# Substitutions in a nanobody against a Marinifilaceae DNA-binding protein

Target, a DNA-binding protein from Marinifilaceae (possibly a single domain): MSLELQEEFVQVRRVDLSALISEFRELKEKIEANTLDYQLDQLCGTSRMVSSPVVCKILGWSRSTFNRRLVDEFNPIPMTKDGRDWVMSREVFTKYYNETYNPQN

Starting nanobody (VHH): QVQLVEYGGGSVQAGGYLRLSCVASGSTSSISLTGWYRQAPGKERELVASIFSFGSTRYADSVKGRFTISRDNAKNTVYLQMNSLKPEDTAVYYCAAVQHRRGIRSYWGQGTQVTVSS

The site on the target comprised a loop stretch (D72, E73, F74, N75, P76, P78), helical residues including V92, K95, Y96, N98, E99 and T100, and a charged helical patch (R25, E29, E32). Residues are numbered sequentially along each chain, not by an antibody scheme. All structures and binding effects described here were computed, not measured.

Each variant was built on and compared with the working design, the best one up to that point. Initially this was the starting nanobody, which could not be placed reliably on the target.

## S32A, F52Y and S106L

Combining S32A in CDR1, F52Y in CDR2 and S106L in CDR3 gave a variant that scored below the starting design. Two serines became nonpolar and an aromatic ring gained a hydroxyl, but the binding mode remained uncertain, so no contact could explain the decline.

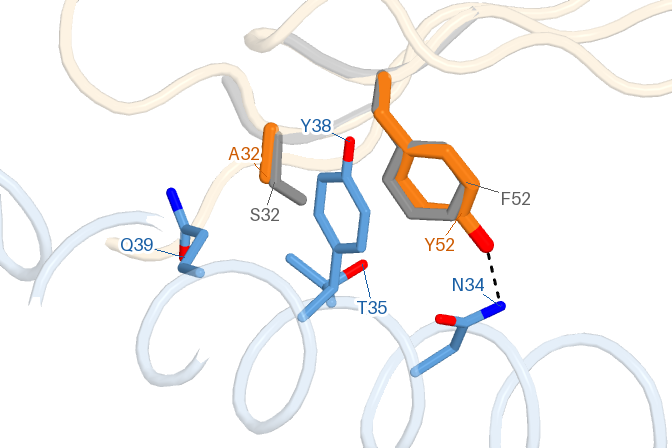
F52Y and S32A near target N34, T35, Y38 and Q39, with the previous binder superimposed on the new pose (old side chains gray, new ones orange, target residues blue). These views use one predicted model apiece and draw its polar contacts as dashes; a bond that most other predictions lack is treated as absent in the text.

## S32A, S56T and H100P

With S32A in CDR1, S56T in CDR2 and H100P in CDR3, the nanobody underperformed in silico. Proline restricts the backbone and may have constrained CDR3, but without a dependable pose its effect could not be separated from the others.

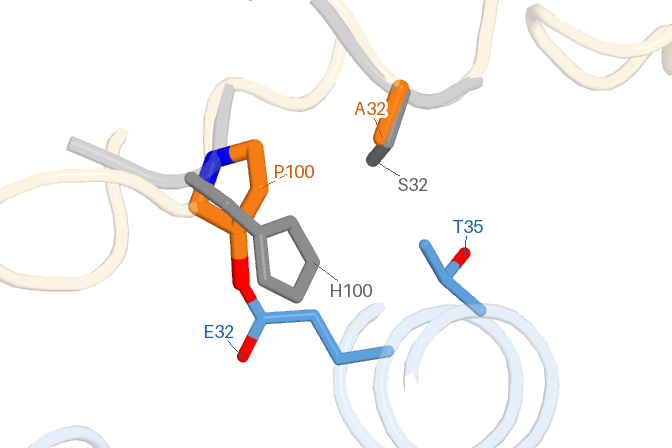
H100P and S32A near target E32 and T35, with the previous binder superimposed on the new pose.

## S30D

S30D in CDR1 was predicted to bind worse. An added negative charge might be unwelcome near a site rich in acidic residues, although neither side chain could be assigned a target partner.

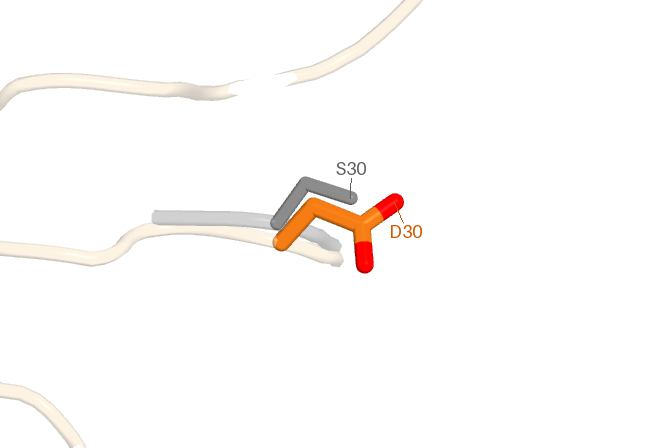
S30D, with the previous binder superimposed on the new pose and no target residue close enough to draw.

## F54Y

The modelled interaction got weaker with F54Y in CDR2. The ring was preserved and a polar hydroxyl added, but the complex was too poorly defined to show why this was unfavorable.

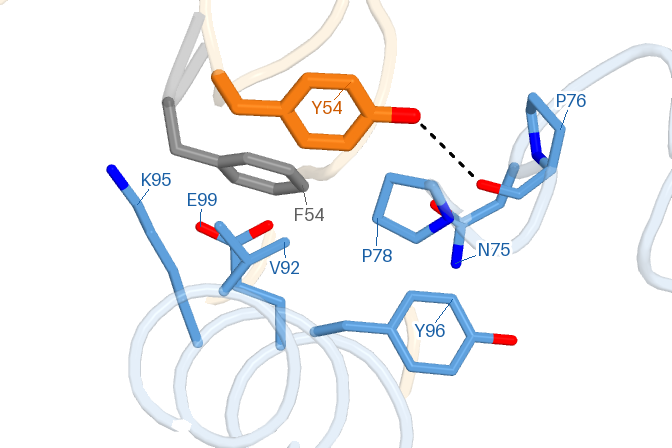
F54Y with target N75, P76, P78, V92, K95, Y96 and E99.

## F54S, R58Y and R101K

F54S and R58Y in CDR2, together with R101K in CDR3, scored below the working design. The variant gave up a ring at 54 and a charge at 58, and had an amine in place of a guanidinium at 101. Its placement stayed unresolved.

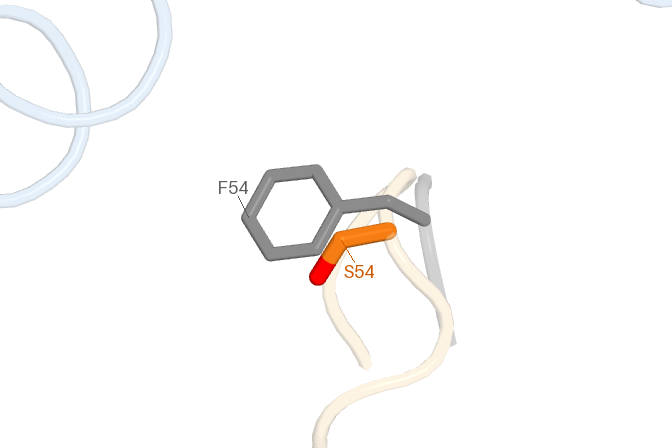
F54S, with the previous binder superimposed on the new pose and no target residue within drawing range.

## R101F

The CDR3 substitution R101F underperformed in silico. Trading a positive charge for a hydrophobic ring could reduce attraction to the target's acidic residues, though no trustworthy pose supported that inference.

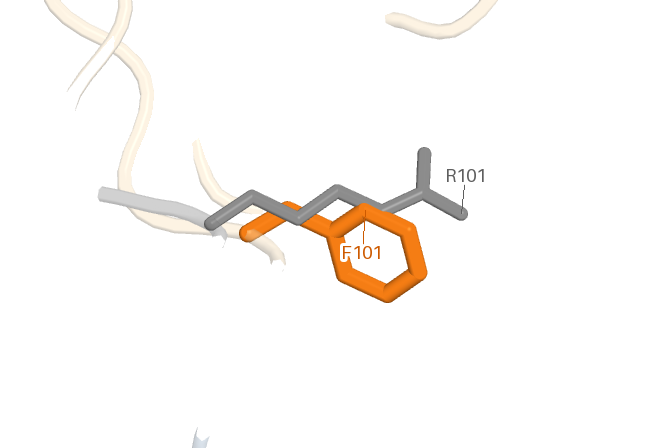
R101F, with the previous binder superimposed on the new pose and no target residue near enough to show.

## V98I and R101K

Pairing V98I with R101K, both in CDR3, lowered the predicted binding. Each was conservative, one adding a carbon and the other preserving charge. No defined interface emerged, and neither could be held individually responsible.

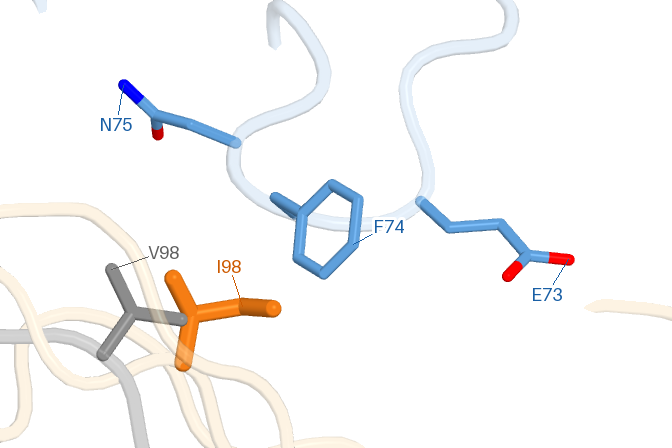
V98I with target E73, F74 and N75.

## L33A, F54M and R58F

A variant carrying L33A in CDR1 and F54M and R58F in CDR2 was predicted to bind worse. It shortened an aliphatic side chain, made position 54 more flexible and removed a positive charge. There were no reliable contacts to interpret.

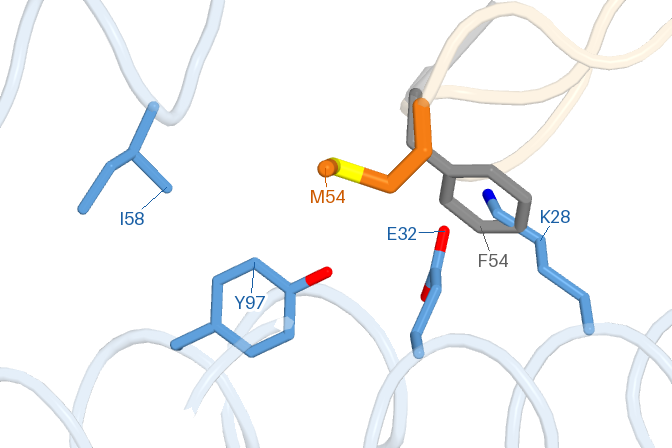
F54M near target K28, E32, I58 and Y97, with the previous binder superimposed on the new pose.

## S32A and Q99S

S32A in CDR1 with Q99S in CDR3 scored below the working design, which was still the starting sequence. Both side chains became smaller, and the nanobody again found no convincing position on the target.

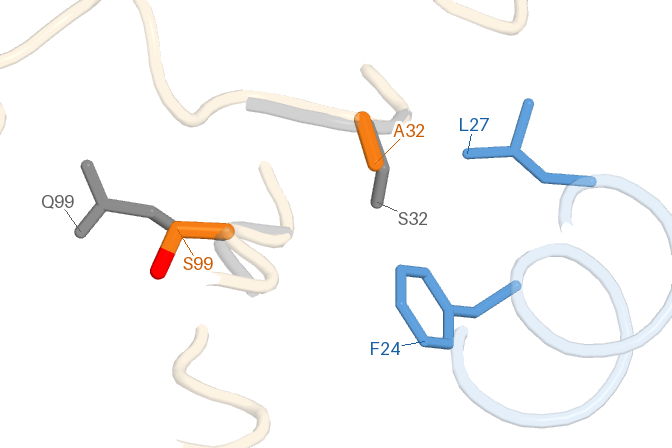
S32A and Q99S near target F24 and L27, with the previous binder superimposed on the new pose.

## F52W, H100Y and I104Y

With F52W in CDR2 and H100Y and I104Y in CDR3, the modelled interface improved, and this variant became the working design. A defined pose appeared where there had been none. Binder W52 lay against target Y96 and T100. Binder Y100 hydrogen-bonded to the backbone of target F74 and to N75, and rested against target N75 and T100, while Y104 only grazed target F74.

The broad indole plausibly supplied packing surface, and the tyrosine at 100 offered both a ring and a hydroxyl to a partly polar loop. The three substitutions arrived together, so their shares of the gain were unknown.

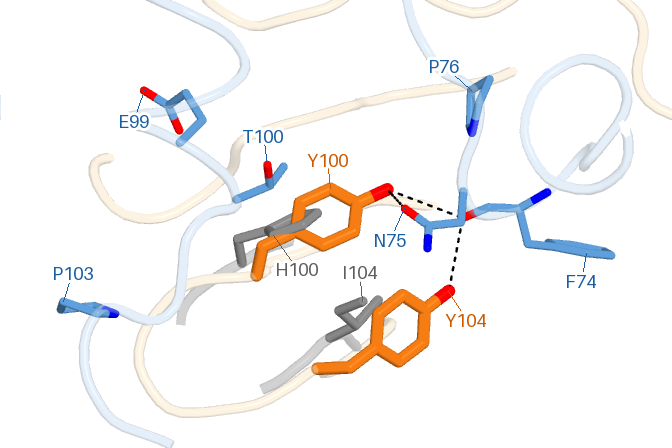
H100Y and I104Y with target F74, N75, P76, E99, T100 and P103.

## Y100H and Y104L

Y100H and Y104L in CDR3 made the modelled interaction much weaker. The defined pose was lost, and with it the bonds from binder Y100 to target F74 and N75. W52 was therefore insufficient to hold the complex in this background. Since Y104 had made only marginal contact, the shorter histidine at 100 was the likelier cause, but it was not tested alone.

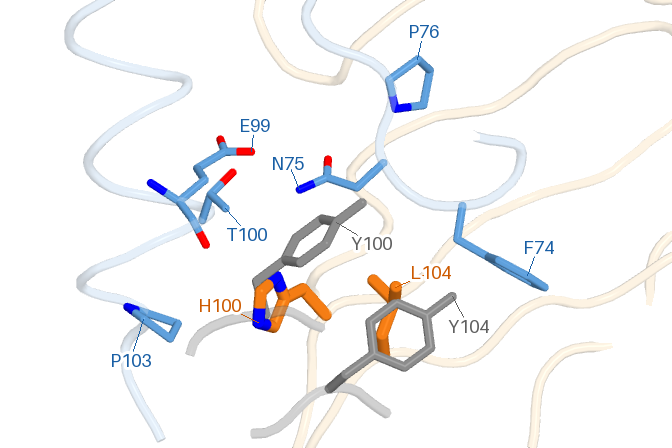
Y100H and Y104L with target F74, N75, P76, E99, T100 and P103.

## L33V

L33V in CDR1 scored about level with the working design and was not adopted. Leucine had packed against target P76, whereas the shorter valine merely brushed target F74.

Other contacts shifted too. Binder W52 left target Y96 and T100 and gained I77, binder R58 reached target L70, and target F74 exchanged binder Y37 for S106. These gains and losses may have roughly cancelled.

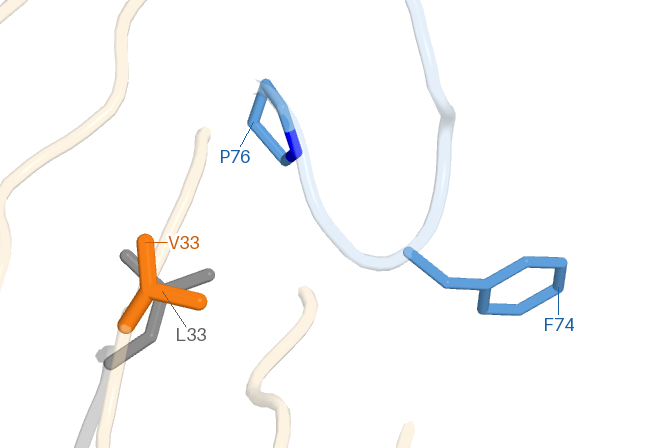
L33V with target F74 and P76.

## V98I

Introduced alone, V98I in CDR3 outperformed the working design in silico and was carried forward. Valine had made no consistent target contact, but isoleucine packed against target F74. The backbone of binder framework residue L47 also gained a hydrogen bond to target E73.

The extra carbon probably let the side chain reach the phenyl ring. The same substitution had been part of an unfavorable variant earlier, but there it was coupled with R101K and lacked W52, Y100 and Y104.

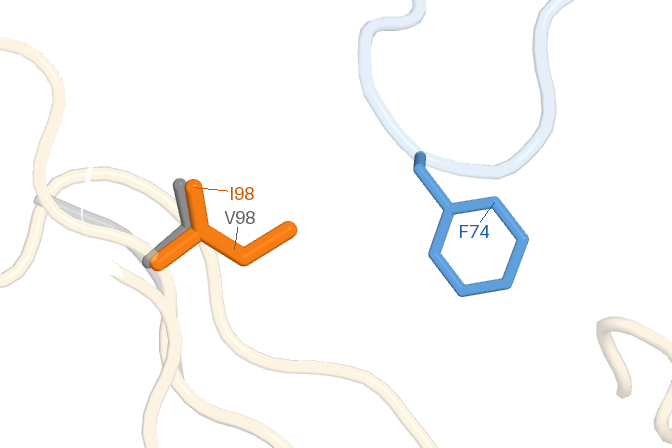
V98I with target F74.

## S50D and Q99R

S50D in CDR2 and Q99R in CDR3 together were predicted to bind far better, and both entered the working design. Binder S50 had just reached target P76, and D50 made similarly slight contact with target E73 and P76. Neither glutamine nor arginine at binder position 99 engaged the target consistently.

Elsewhere, binder F54 gained packing against target V92 and binder R58 a hydrogen bond to the backbone of target E73, while binder Y100 lost its bond to target N75. The substituted residues' own contacts did not explain so large a gain, especially as D50 brought an acid near another acid. An indirect effect on loop shape or seating was possible.

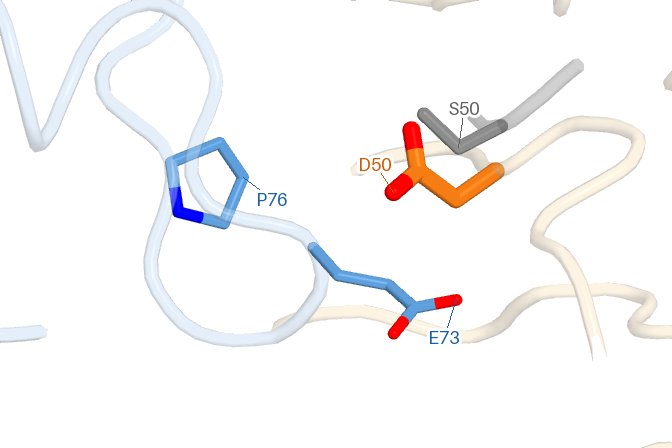
S50D with target E73 and P76.

## F54S, Y100F and Y104S

The modelled interface deteriorated sharply with F54S in CDR2 and Y100F and Y104S in CDR3. No reliable pose survived. Binder F54 had packed against target P78, V92, K95, Y96 and E99, a surface that serine is too small to cover. Y100F removed the hydroxyl that presumably bonded to the backbone of target F74, and Y104S removed a ring at the edge of that same residue. Any or all could have contributed.

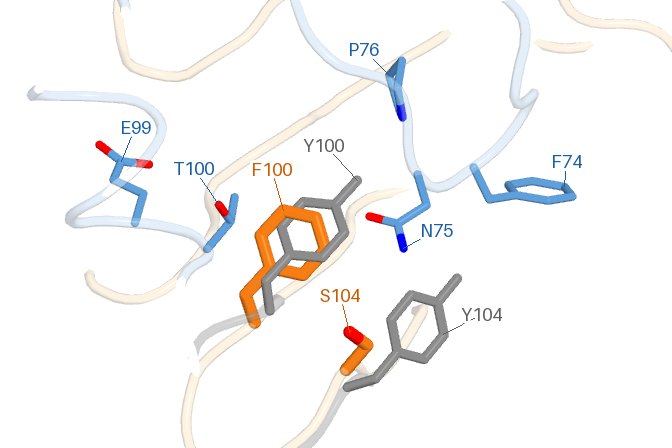
Y100F and Y104S near target F74, N75, P76, E99 and T100, with the variant superimposed on the earlier design's pose.

## W52L

W52L in CDR2 scored far below the working design. Tryptophan had spanned target P76, P78, Y96 and T100, and with leucine the nanobody no longer docked convincingly. This single substitution showed that the predicted complex depended on position 52, probably because a large, flat ring can bridge the target's loop and helix where a smaller branched chain cannot.

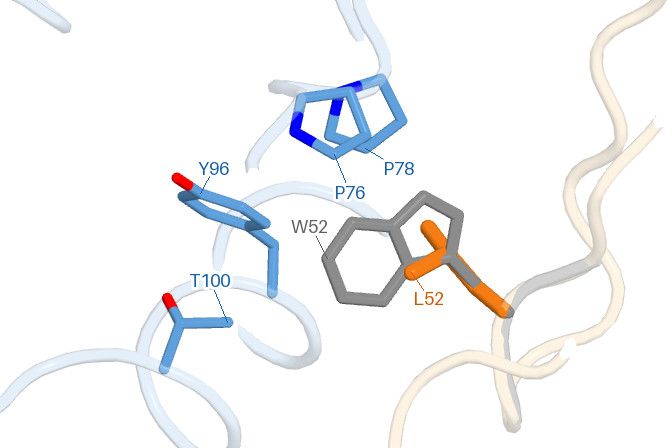
W52L near target P76, P78, Y96 and T100, with the variant superimposed on the earlier design's pose.

## S32T and Y100R

S32T in CDR1 with Y100R in CDR3 underperformed by a wide margin in silico. Binder S32 had packed against and hydrogen-bonded to target E99, which threonine only skimmed. Arginine at 100 lost the tyrosine's bond to the target F74 backbone and its packing against target N75 and T100, and made only glancing contact with target E99 and N105.

Binder Y37, W52 and R58 also lost contacts with target F74, T100 and the E73 backbone, respectively. The interface seemed to loosen broadly, although the two substitutions could not be separated.

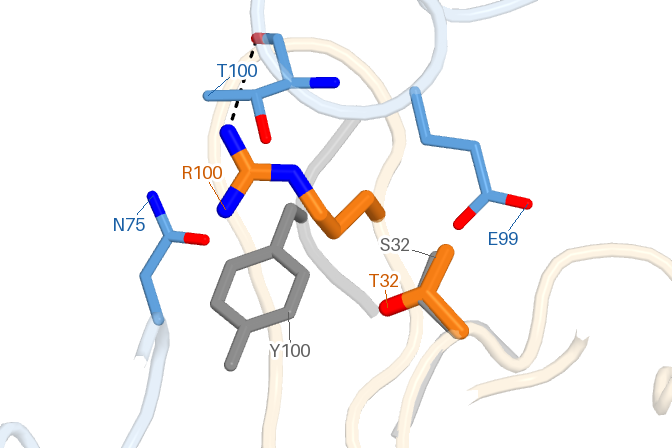
Y100R and S32T near target N75, E99 and T100, with the previous binder superimposed on the new pose.

## W52F, I98V and R101S

The modelled interaction got far weaker with W52F in CDR2 and I98V and R101S in CDR3, and the pose became indeterminate. The two reversions shrank side chains that had packed against target P76, P78, Y96 and T100 (position 52) and F74 (position 98). Binder R101 had formed salt bridges with target E29 and E32, bonded to the backbone of target N98 and lain against target E99. Serine has neither the charge nor the reach for this, but its individual cost was not isolated.

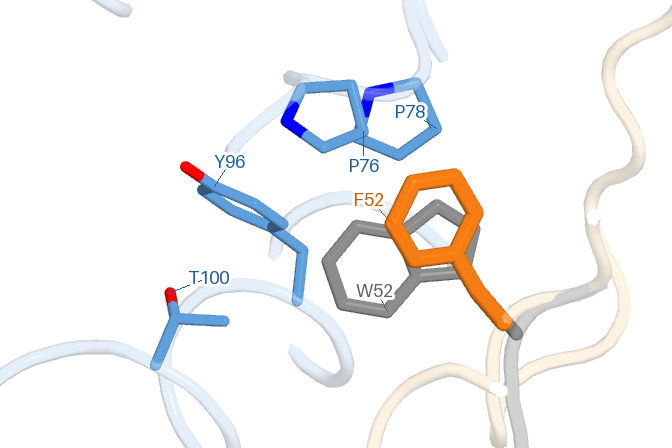
W52F near target P76, P78, Y96 and T100, with the variant superimposed on the earlier design's pose.

## Final design and what the predictions favor

The best design carried S50D, F52W, V98I, Q99R, H100Y and I104Y. It scored far above the starting nanobody, and its predicted interface was moderately confident.

Final sequence: QVQLVEYGGGSVQAGGYLRLSCVASGSTSSISLTGWYRQAPGKERELVADIWSFGSTRYADSVKGRFTISRDNAKNTVYLQMNSLKPEDTAVYYCAAIRYRRGYRSYWGQGTQVTVSS

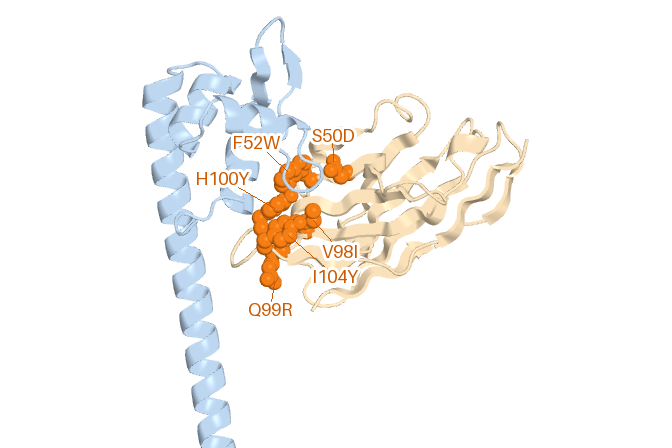
The final complex, with the target pale blue, the binder pale orange and side chains that differ from the start shown as orange spheres.

The predictions favored an aromatic core in CDR2, with tryptophan at binder position 52 across target P76, P78, Y96 and T100, and phenylalanine at 54 extending toward target V92 and K95. Along the target loop, they favored isoleucine at binder position 98 against F74 and tyrosine at 100 bonding to the F74 backbone. Binder framework residues Y37 and W108 also packed against target F74, and binder L47 engaged target E73. Single substitutions gave the clearest support for W52 and I98.

Polar contacts surrounded this core in the model. Binder S32 and S53 bonded to target E99, binder R58 to the backbone of target D72 and E73, and binder R101 paired with target E29 and E32. Binder R102 also reached target E29, though it sat near the like charge of target R25. Binder D50 and R99 were favored as a pair, without a clear structural reason.

The predictions argued against smaller side chains at binder positions 52 and 98. They also disfavored replacing F54, Y100 or R101, although that evidence came from combined substitutions or poorly defined complexes. At binder position 33, leucine and valine were about equally acceptable.